A minibinder against methyl-accepting chemotaxis protein IV

The target is methyl-accepting chemotaxis protein IV from Gammaproteobacteria.

Target sequence: MTHTMQEIATSSQKIGDIISVIDGIAFQTNILALNAAVEAARAGEQGRGFAVVAGEVRNLASRSAQAAKEIKGLIEESVNRVQQGSKLVNNAAATMIDIVSSVTRVNDIMGEIASASEEQQRGLSRLHRLSARWIR

Starting binder: MKEKLKQVIAYLEGRIKDIEHVKKVVEKAKKRDKKIIKKLEKKFPDSPLAKALIKQEKKVLKLYDKIEKILDKEEKQLEELKKAVEEKLEEMS

Backbone model:
């Protein structure tokens, strides 16, 4: 249970790190595509088609940054909910251990009561035999 | 304590659902990347600028693949944990 929660937190951190790299690449790609669009515009008719595709790459870079932000938000919100669930499971497990310990103590007390009752029975039987001898 | 275990199951189901949502976002993003790479390769196969853009988008695709692998592993672990909690809840019935 706790081990799995630690792995989930580690996985979420790794995804966050990967997202940071994606953001960096998106920024670099945006600049590269801008430079490519400028070079294409200087080439006239031949460059016009490339400039359109370079604009599409810049749009993609913006959408990649947006996707990274969405992924980060979903993952962070979800980690918080799973951590709450882990606390509930740990509390439930601790309560179960307390219940078992209490039942064990009751069984031990019942054994002591049974042993004391056996000693009382033997004592009464002994007294009963002595009394019967004296009355005869 | 029965109610607390049901709440845990609901939280785990919610996380699994969020993982599936993130997988869909990643899949859509990968599809857009692949489409642009294909267009650049087809229309501008000899352009050094196109090759540089393709290289950048291929790096992003590899990073999306890594995210998908992490999410697949986490989803499997969550399903196993959910099953364990469900079995404990049944023992209390």
């Amino acid at each position: 249970m706790t081990h799995t929660m630690q792995e989930i937190a580690t996985s979420s951190q790794k995804i966050g790190d990967i997202i940071s790299v994606i953001d960096g690449i998106a920024f670099q790609t945006n600049i590269l595509a801008l430079n490519a669009a400028v070079e294409a515009a200087r080439a006239g008719e031949q460059g016009r088609g490339f400039a359109v595709v370079a604009g599409e790459v810049r749009n993609l870079a913006s959408r990649s940054a947006q996707a990274a932000k969405e992924i980060k938000g979903l993952i962070e919100e979800s980690v918080n909910r799973v951590q709450q669930g882990s606390k509930l499971v740990n509390n439930a497990a601790a309560t179960m251990i307390d219940i078992v310990s209490s039942v064990t103590r009751v069984n031990d007390i019942m054994g002591e009561i049974a042993s004391a009752s056996e000693e009382q029975q033997r004592g009464l039987s002994r007294l009963h035999r002595l009394s019967a001898r004296w009355i005869r | 304590m029965k109610e607390k275990l049901k709440q845990v199951i609901a939280y785990l189901e919610g996380r699994i659902k969020d993982i599936e949502h993130v997988k869909k976002v990643v899949e859509k993003a990968k599809k857009r990347d692949k489409k642009i790479i294909k267009k650049l390769e087809k229309k501008f196969p000899d352009s050094p600028l196109a090759k540089a853009l393709i290289k950048q988008e291929k790096k992003v695709l590899k990073l999306y693949d890594k995210i998908e692998k992490i999410l697949d592993k986490e989803e499997k672990q969550l399903e196993e944990l959910k099953k364990a909690v469900e079995e404990k809840l049944e023992e209390m019935s």

Nothing here is measured in a lab; every structure and every outcome is a computed prediction.

1. When F44Y + E74R + V85M is introduced, the predicted complex is no tighter or weaker. The binder's Tyr44 hydrogen-bonds to the backbone of target Gly49 and Phe50, Arg74 bonds to target Ser11, and position 85 stays marginal. Meanwhile, binder Arg15 loses its hydrogen bonds and sits near the like-charged target Arg81. Gains and losses may cancel, and we keep the starting design.

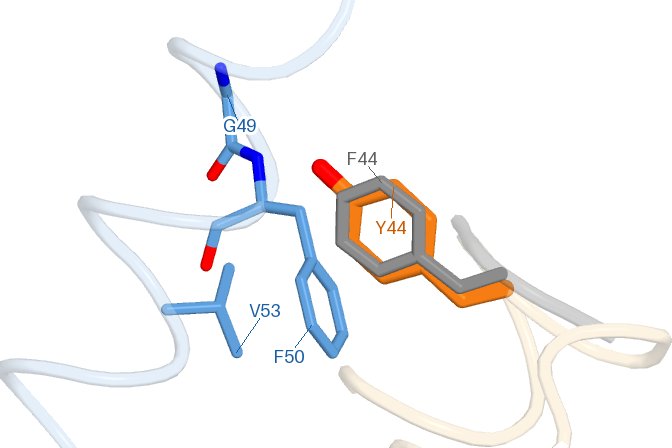
F44Y beside target Gly49, Phe50 and Val53, with the old side chain gray, the new one orange and the target blue. Dashes in these pictures mark polar contacts in a single prediction; the discussion ignores those that don't recur across predictions.

2. With Y11F, the modelled association seems to improve. In the binder's first helix, Tyr11 lies against target Arg81, Gln84, Gly85 and Leu88, whereas phenylalanine meets Val82 instead. Shedding the polar hydroxyl presumably lets the ring settle onto a more hydrophobic spot. This mutant becomes the running best.

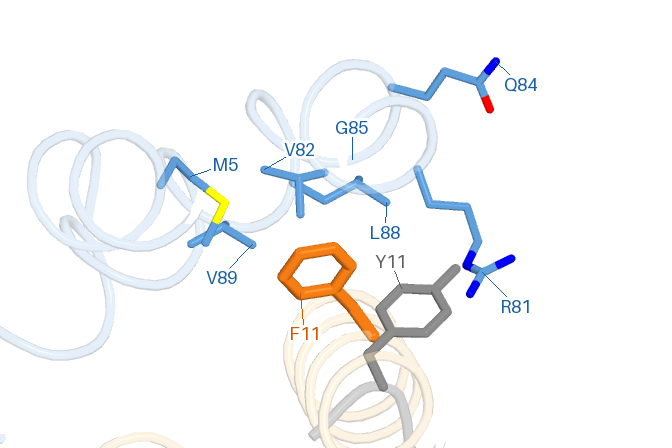
Y11F with target Arg81, Val82, Gln84, Gly85 and Leu88.

3. Relative to the running best, R15E + S47R is predicted to bind better. Binder Glu15 keeps the arginine's hydrogen bond to target Ser78, gives up the one to Ser12, and forms a salt bridge with Arg81. In the binder's loop, Ser47 only grazes target Phe50, while arginine rests on it and pairs with Glu39. Both swaps supply a complementary charge, so either could be responsible, and both are carried forward.

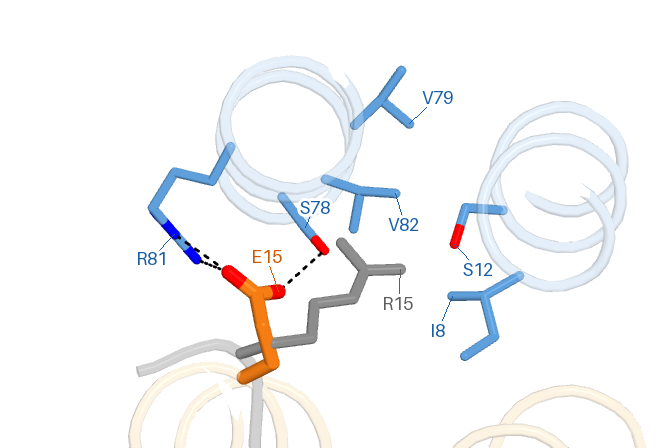
R15E with target Ser12, Ser78, Arg81 and Val82.

4. Of the running best and the M1L + L81E mutant, neither is the better predicted binder. Leucine at the binder's N-terminus keeps target Thr95 and Ile99 and adds Met96. Glu81, in the second helix, stays against target Met1 and hydrogen-bonds to Thr4, but binder Glu74 loses its bonds to target Ser12. It looks like an even trade, and neither swap is kept.

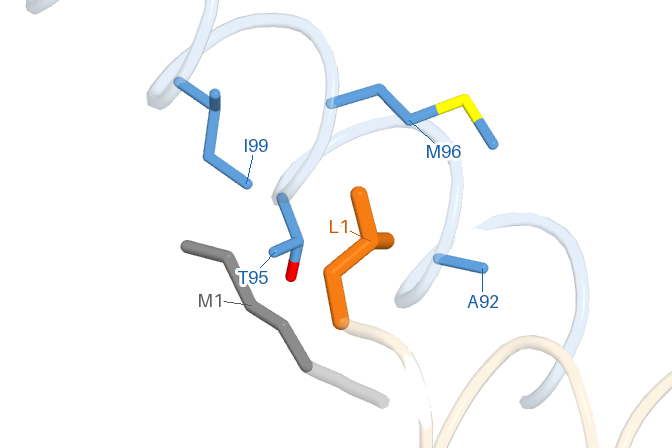
M1L with target Ala92, Thr95, Met96 and Ile99.

5. For D18G + L53F + L63G, the predicted binding outlook is strongly negative. Binder Gly18 forfeits the salt bridge to target Arg81, and Gly63 all but vacates the patch of target Ile18, Val21 and Ile22 that leucine covers. Phe53 reaches more of the target than leucine, adding Ala36, Phe50 and Ala54, though it may crowd the site. Lost hydrophobic burial and two helix-weakening glycines are plausible causes, which this mutant cannot separate.

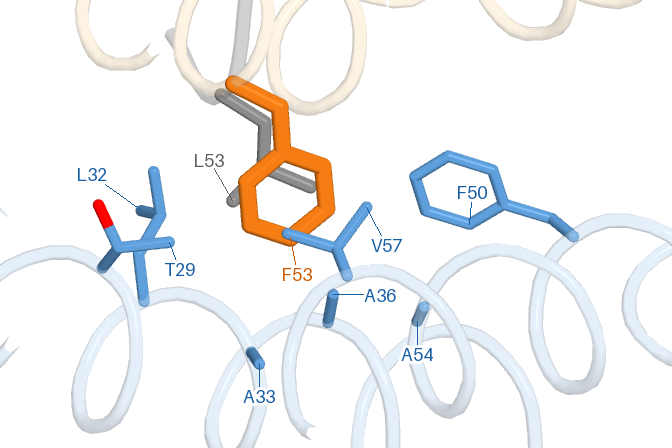
L53F with target Leu32, Ala33, Ala36, Phe50, Ala54 and Val57.

6. When D33Y + A50V is introduced, the predicted complex is weaker. Binder Asp33 hardly reaches target Leu60, whereas tyrosine lies on it and hydrogen-bonds to Ser64. Val50 meets target Phe50, as alanine does. Around them, however, binder Lys39, Leu49 and Leu53 lose touch with target Val53, Phe50 and Ala33, respectively. The added bulk may be prying this end of the interface apart.

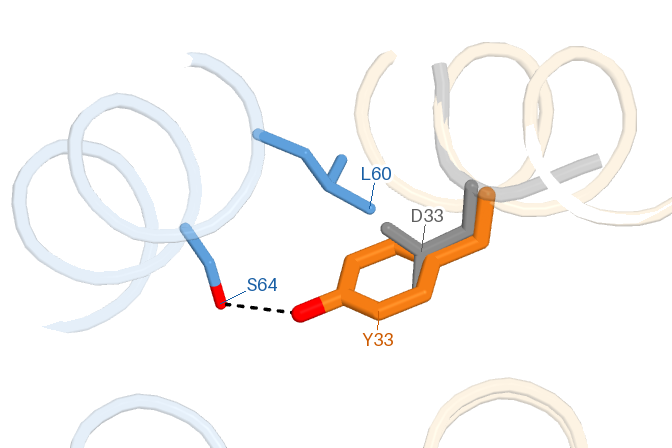
D33Y with target Leu60 and Ser64.

7. With L63V + E74T, the modelled association seems to deteriorate sharply. Both swaps shorten side chains on the binder's second helix. Val63 still meets target Ile18, Val21 and Ile22, while Thr74 keeps target Ile8 but loses glutamate's hydrogen bonds to Ser11 and Ser12. The contacts hardly account for so large a drop; perhaps valine fills its patch less well, or two β-branched residues strain the helix.

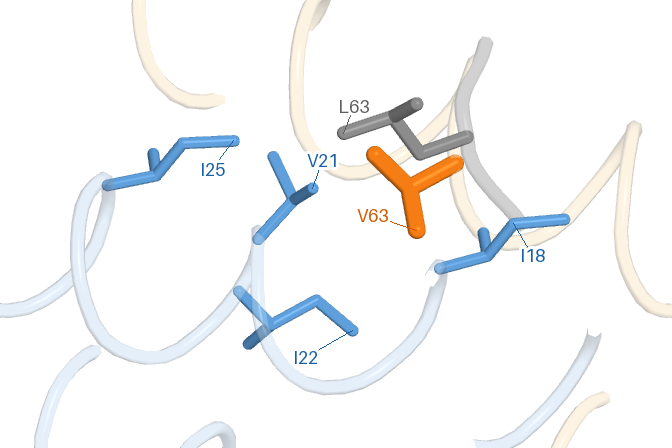
L63V with target Ile18, Val21, Ile22 and Ile25.

8. Relative to the running best, L49Q is predicted to bind about the same. Near the start of the binder's second helix, glutamine keeps leucine's contacts with target Ala36 and Phe50 and turns the one with Glu39 into a hydrogen bond. The site evidently tolerates a polar side chain, but with no gain, leucine stays.

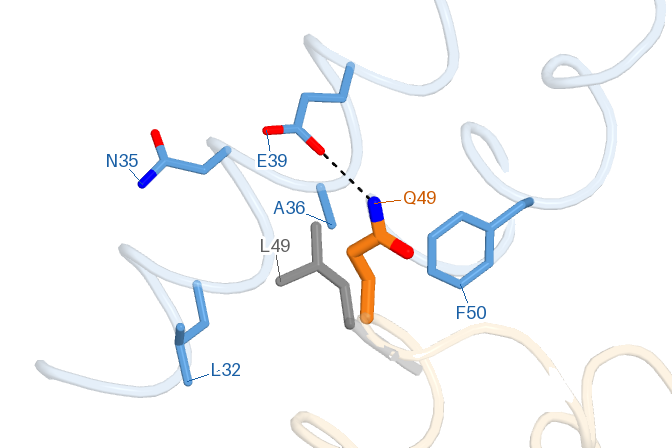
L49Q with target Ala36, Glu39 and Phe50.

9. Of the running best and L49V + L63I + L78F, neither is expected to bind better. Binder Val49 lets go of target Glu39, and Phe78 adds target Val82 to its contact with Ile8, as binder Phe11 loses Val82. Ile63 keeps all of leucine's partners. Isoleucine is β-branched too, so if position 63 contributes to the drop in mutant 7, valine's smaller size is the likelier reason. The running best stands.

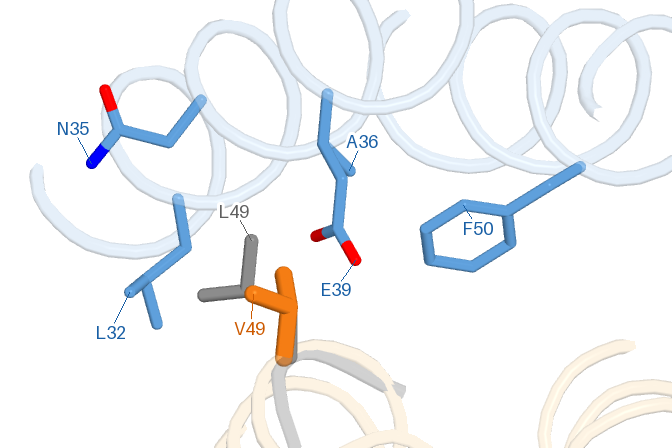
L49V with target Ala36, Glu39 and Phe50.

10. For K88A, the predicted binding outlook is neutral. Near the binder's C-terminus, Lys88 leans on target Met96, which alanine scarcely reaches. This peripheral contact appears to contribute little, and the swap is not adopted.

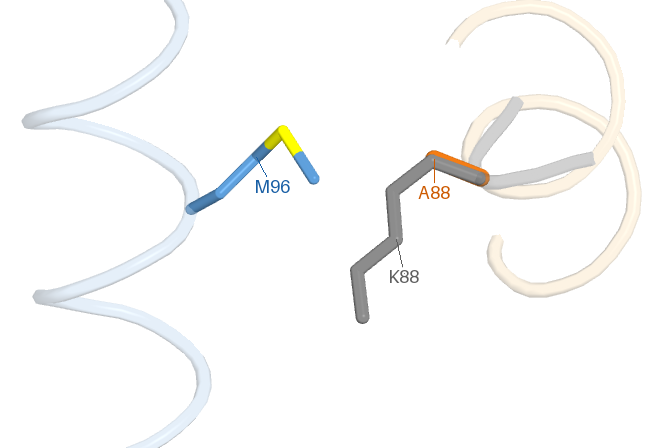
K88A with target Met96.

11. When D18N + L40F + F44W is introduced, the predicted complex is weaker. Binder Asn18 lacks the charge to pair with target Arg81. Phe40 spreads from target Val53 onto Glu56 and Val57, while Trp44 leaves target Gly49 and Phe50 for Val52, keeping Val53. Binder Phe11, Val22 and Val25 also lose contacts, so the two larger rings may be displacing the first helix, although the lost charge could matter too.

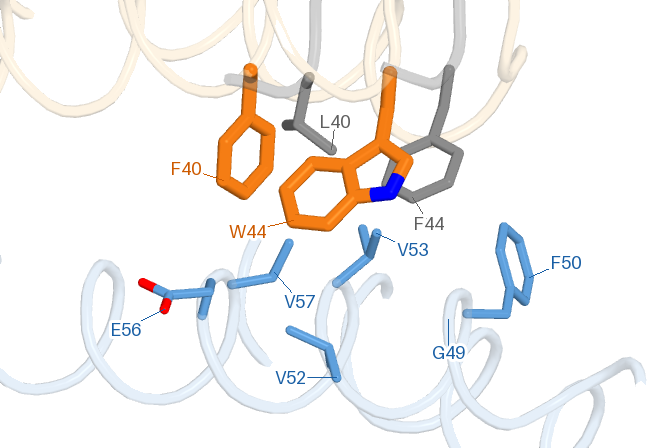
F44W and L40F with target Gly49, Phe50, Val52, Val53, Glu56 and Val57.

12. With D18I + F44Y + L81E, the modelled association seems to improve. Binder Ile18 trades the salt bridge for packing against target Leu74, Glu77 and Ser78, so losing that bridge need not be costly. Tyr44 again bonds to the backbone of target Gly49 and Phe50, and Glu81 to target Thr4. Those two swaps have appeared in neutral mutants, which makes Ile18 a tempting explanation, but it is never tested alone. All three enter the running best.

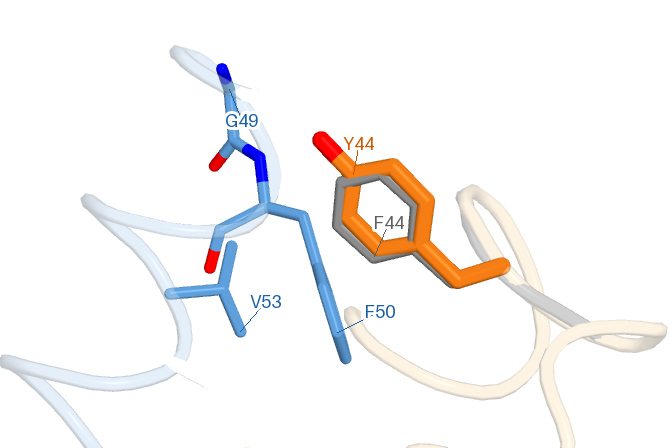
F44Y with target Gly49, Phe50 and Val53.

13. Relative to the running best, E74Q + E81S is predicted to bind much the same. Binder Glu74 now touches only target Ile8, and glutamine adds hydrogen bonds to that residue's backbone and to Ser11 and Ser12. Ser81 keeps target Met1 but loses Thr4. Either the changes offset each other or these polar contacts matter little, and both glutamates stay.

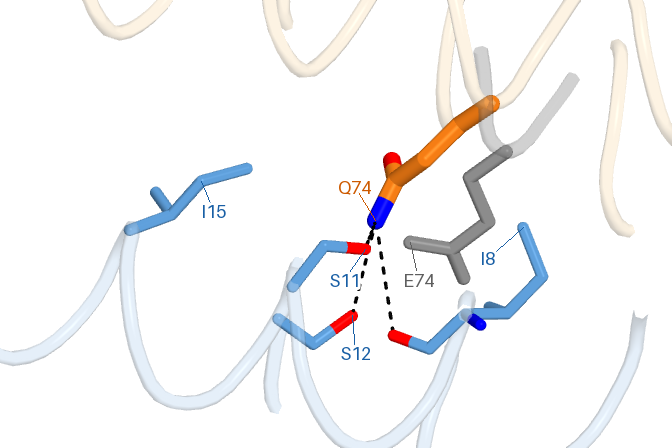
E74Q with target Ile8, Ser11, Ser12 and Ile15.

14. Of the running best and L49W + A52L, the better predicted binder is the running best. Binder Trp49 keeps target Ala36 and Phe50 but loses Glu39, and Leu52 meets only target Leu32, as alanine does. Neither larger side chain finds a new partner, and binder Leu40 slips off target Val53, despite some new contacts nearby. Since position 49 accepts glutamine and valine, excess bulk at one or both sites is a reasonable guess.

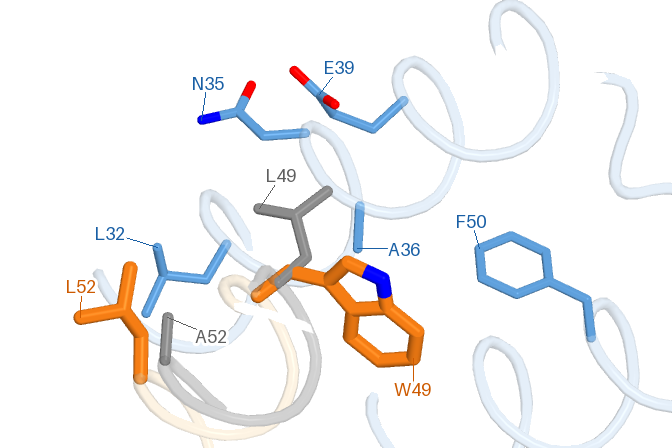
L49W and A52L with target Leu32, Ala36, Glu39 and Phe50.

15. For L12Q, the predicted binding outlook is neutral. Glutamine in the binder's first helix touches target Met1 just as leucine does, while binder Glu81 loses its contact with that methionine. This spot does not seem to need a hydrophobic residue, but nothing is gained and Leu12 remains.

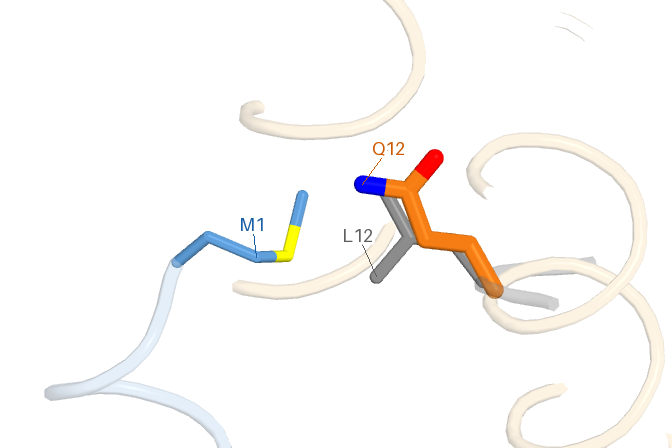
L12Q with target Met1.

16. When A52G + E81K is introduced, the predicted complex is essentially as tight as before. Binder Gly52 largely withdraws from target Leu32, and Lys81 keeps target Met1 while dropping the hydrogen bond to Thr4. Tolerance of a charge reversal suggests that position 81 is not critical. The running best is unchanged.

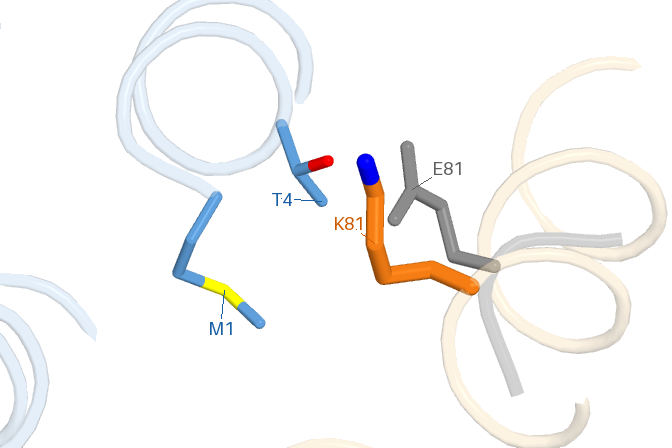
E81K with target Met1 and Thr4.

17. With E15I + I67R, the modelled association seems to deteriorate drastically, and the binder can no longer be placed reliably on the target. There are thus no new contacts to read. In the running best, binder Glu15 bonds to target Ser78 and Arg81, which isoleucine cannot do, and binder Ile67 sits against target Ile15 and Ile18, where arginine would bring a charge into a hydrophobic patch. Either mismatch could be responsible.

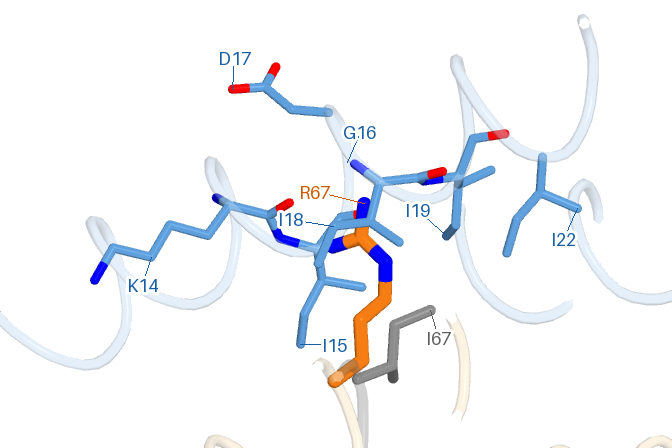
I67R, laid onto the earlier design's pose, with target Lys14, Ile15, Ile18, Ile19 and Ile22.

The best design overall is mutant 12, which carries Y11F + R15E + D18I + F44Y + S47R + L81E. It is predicted to bind far better than the start, with a confidently modelled interface.

Final binder: MKEKLKQVIAFLEGEIKIIEHVKKVVEKAKKRDKKIIKKLEKKYPDRPLAKALIKQEKKVLKLYDKIEKILDKEEKQLEEEKKAVEEKLEEMS

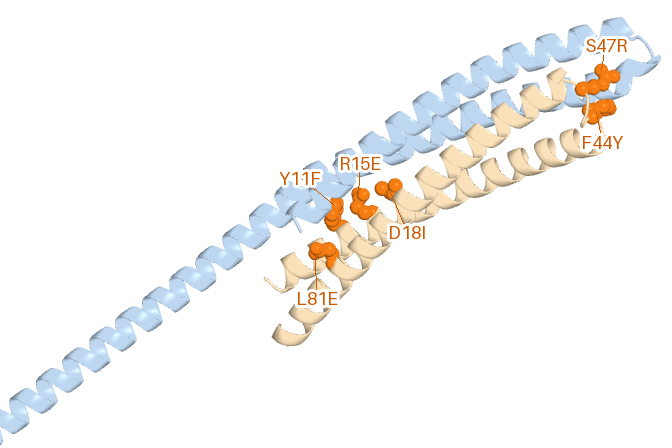
The final complex, with the target pale blue, the binder pale orange and the side chains that differ from the start as orange spheres.

The predictions favor a binder that covers this target's long hydrophobic stripe with well-fitted aliphatic side chains. On the binder's second helix, Leu53 meets target Leu32, Ala33 and Val57, while Val60, Leu63, Ile67, Leu71 and Leu78 follow the target's isoleucines from Ile25 to Ile8. Position 63 appears to need the size of leucine or isoleucine, and 67 is probably best kept hydrophobic.

On the binder's first helix, they favor phenylalanine at 11 against target Val82, the only gain traced to a single swap. Glutamate at 15, facing target Ser78 and Arg81, and isoleucine at 18, against target Leu74, both belong to improved combinations. So do the loop's Tyr44 and Arg47, which flank target Phe50, although the salt bridge from Arg47 is absent in the final model. Binder positions 12, 81 and 88 look permissive, as does 49 for modest side chains.

The predictions argue against shrinking or charging the central hydrophobic residues, and against adding much bulk around binder positions 33, 40, 44 and 49 to 52, though these warnings all rest on combined swaps. Extra contacts or hydrogen bonds alone are a poor guide to predicted binding.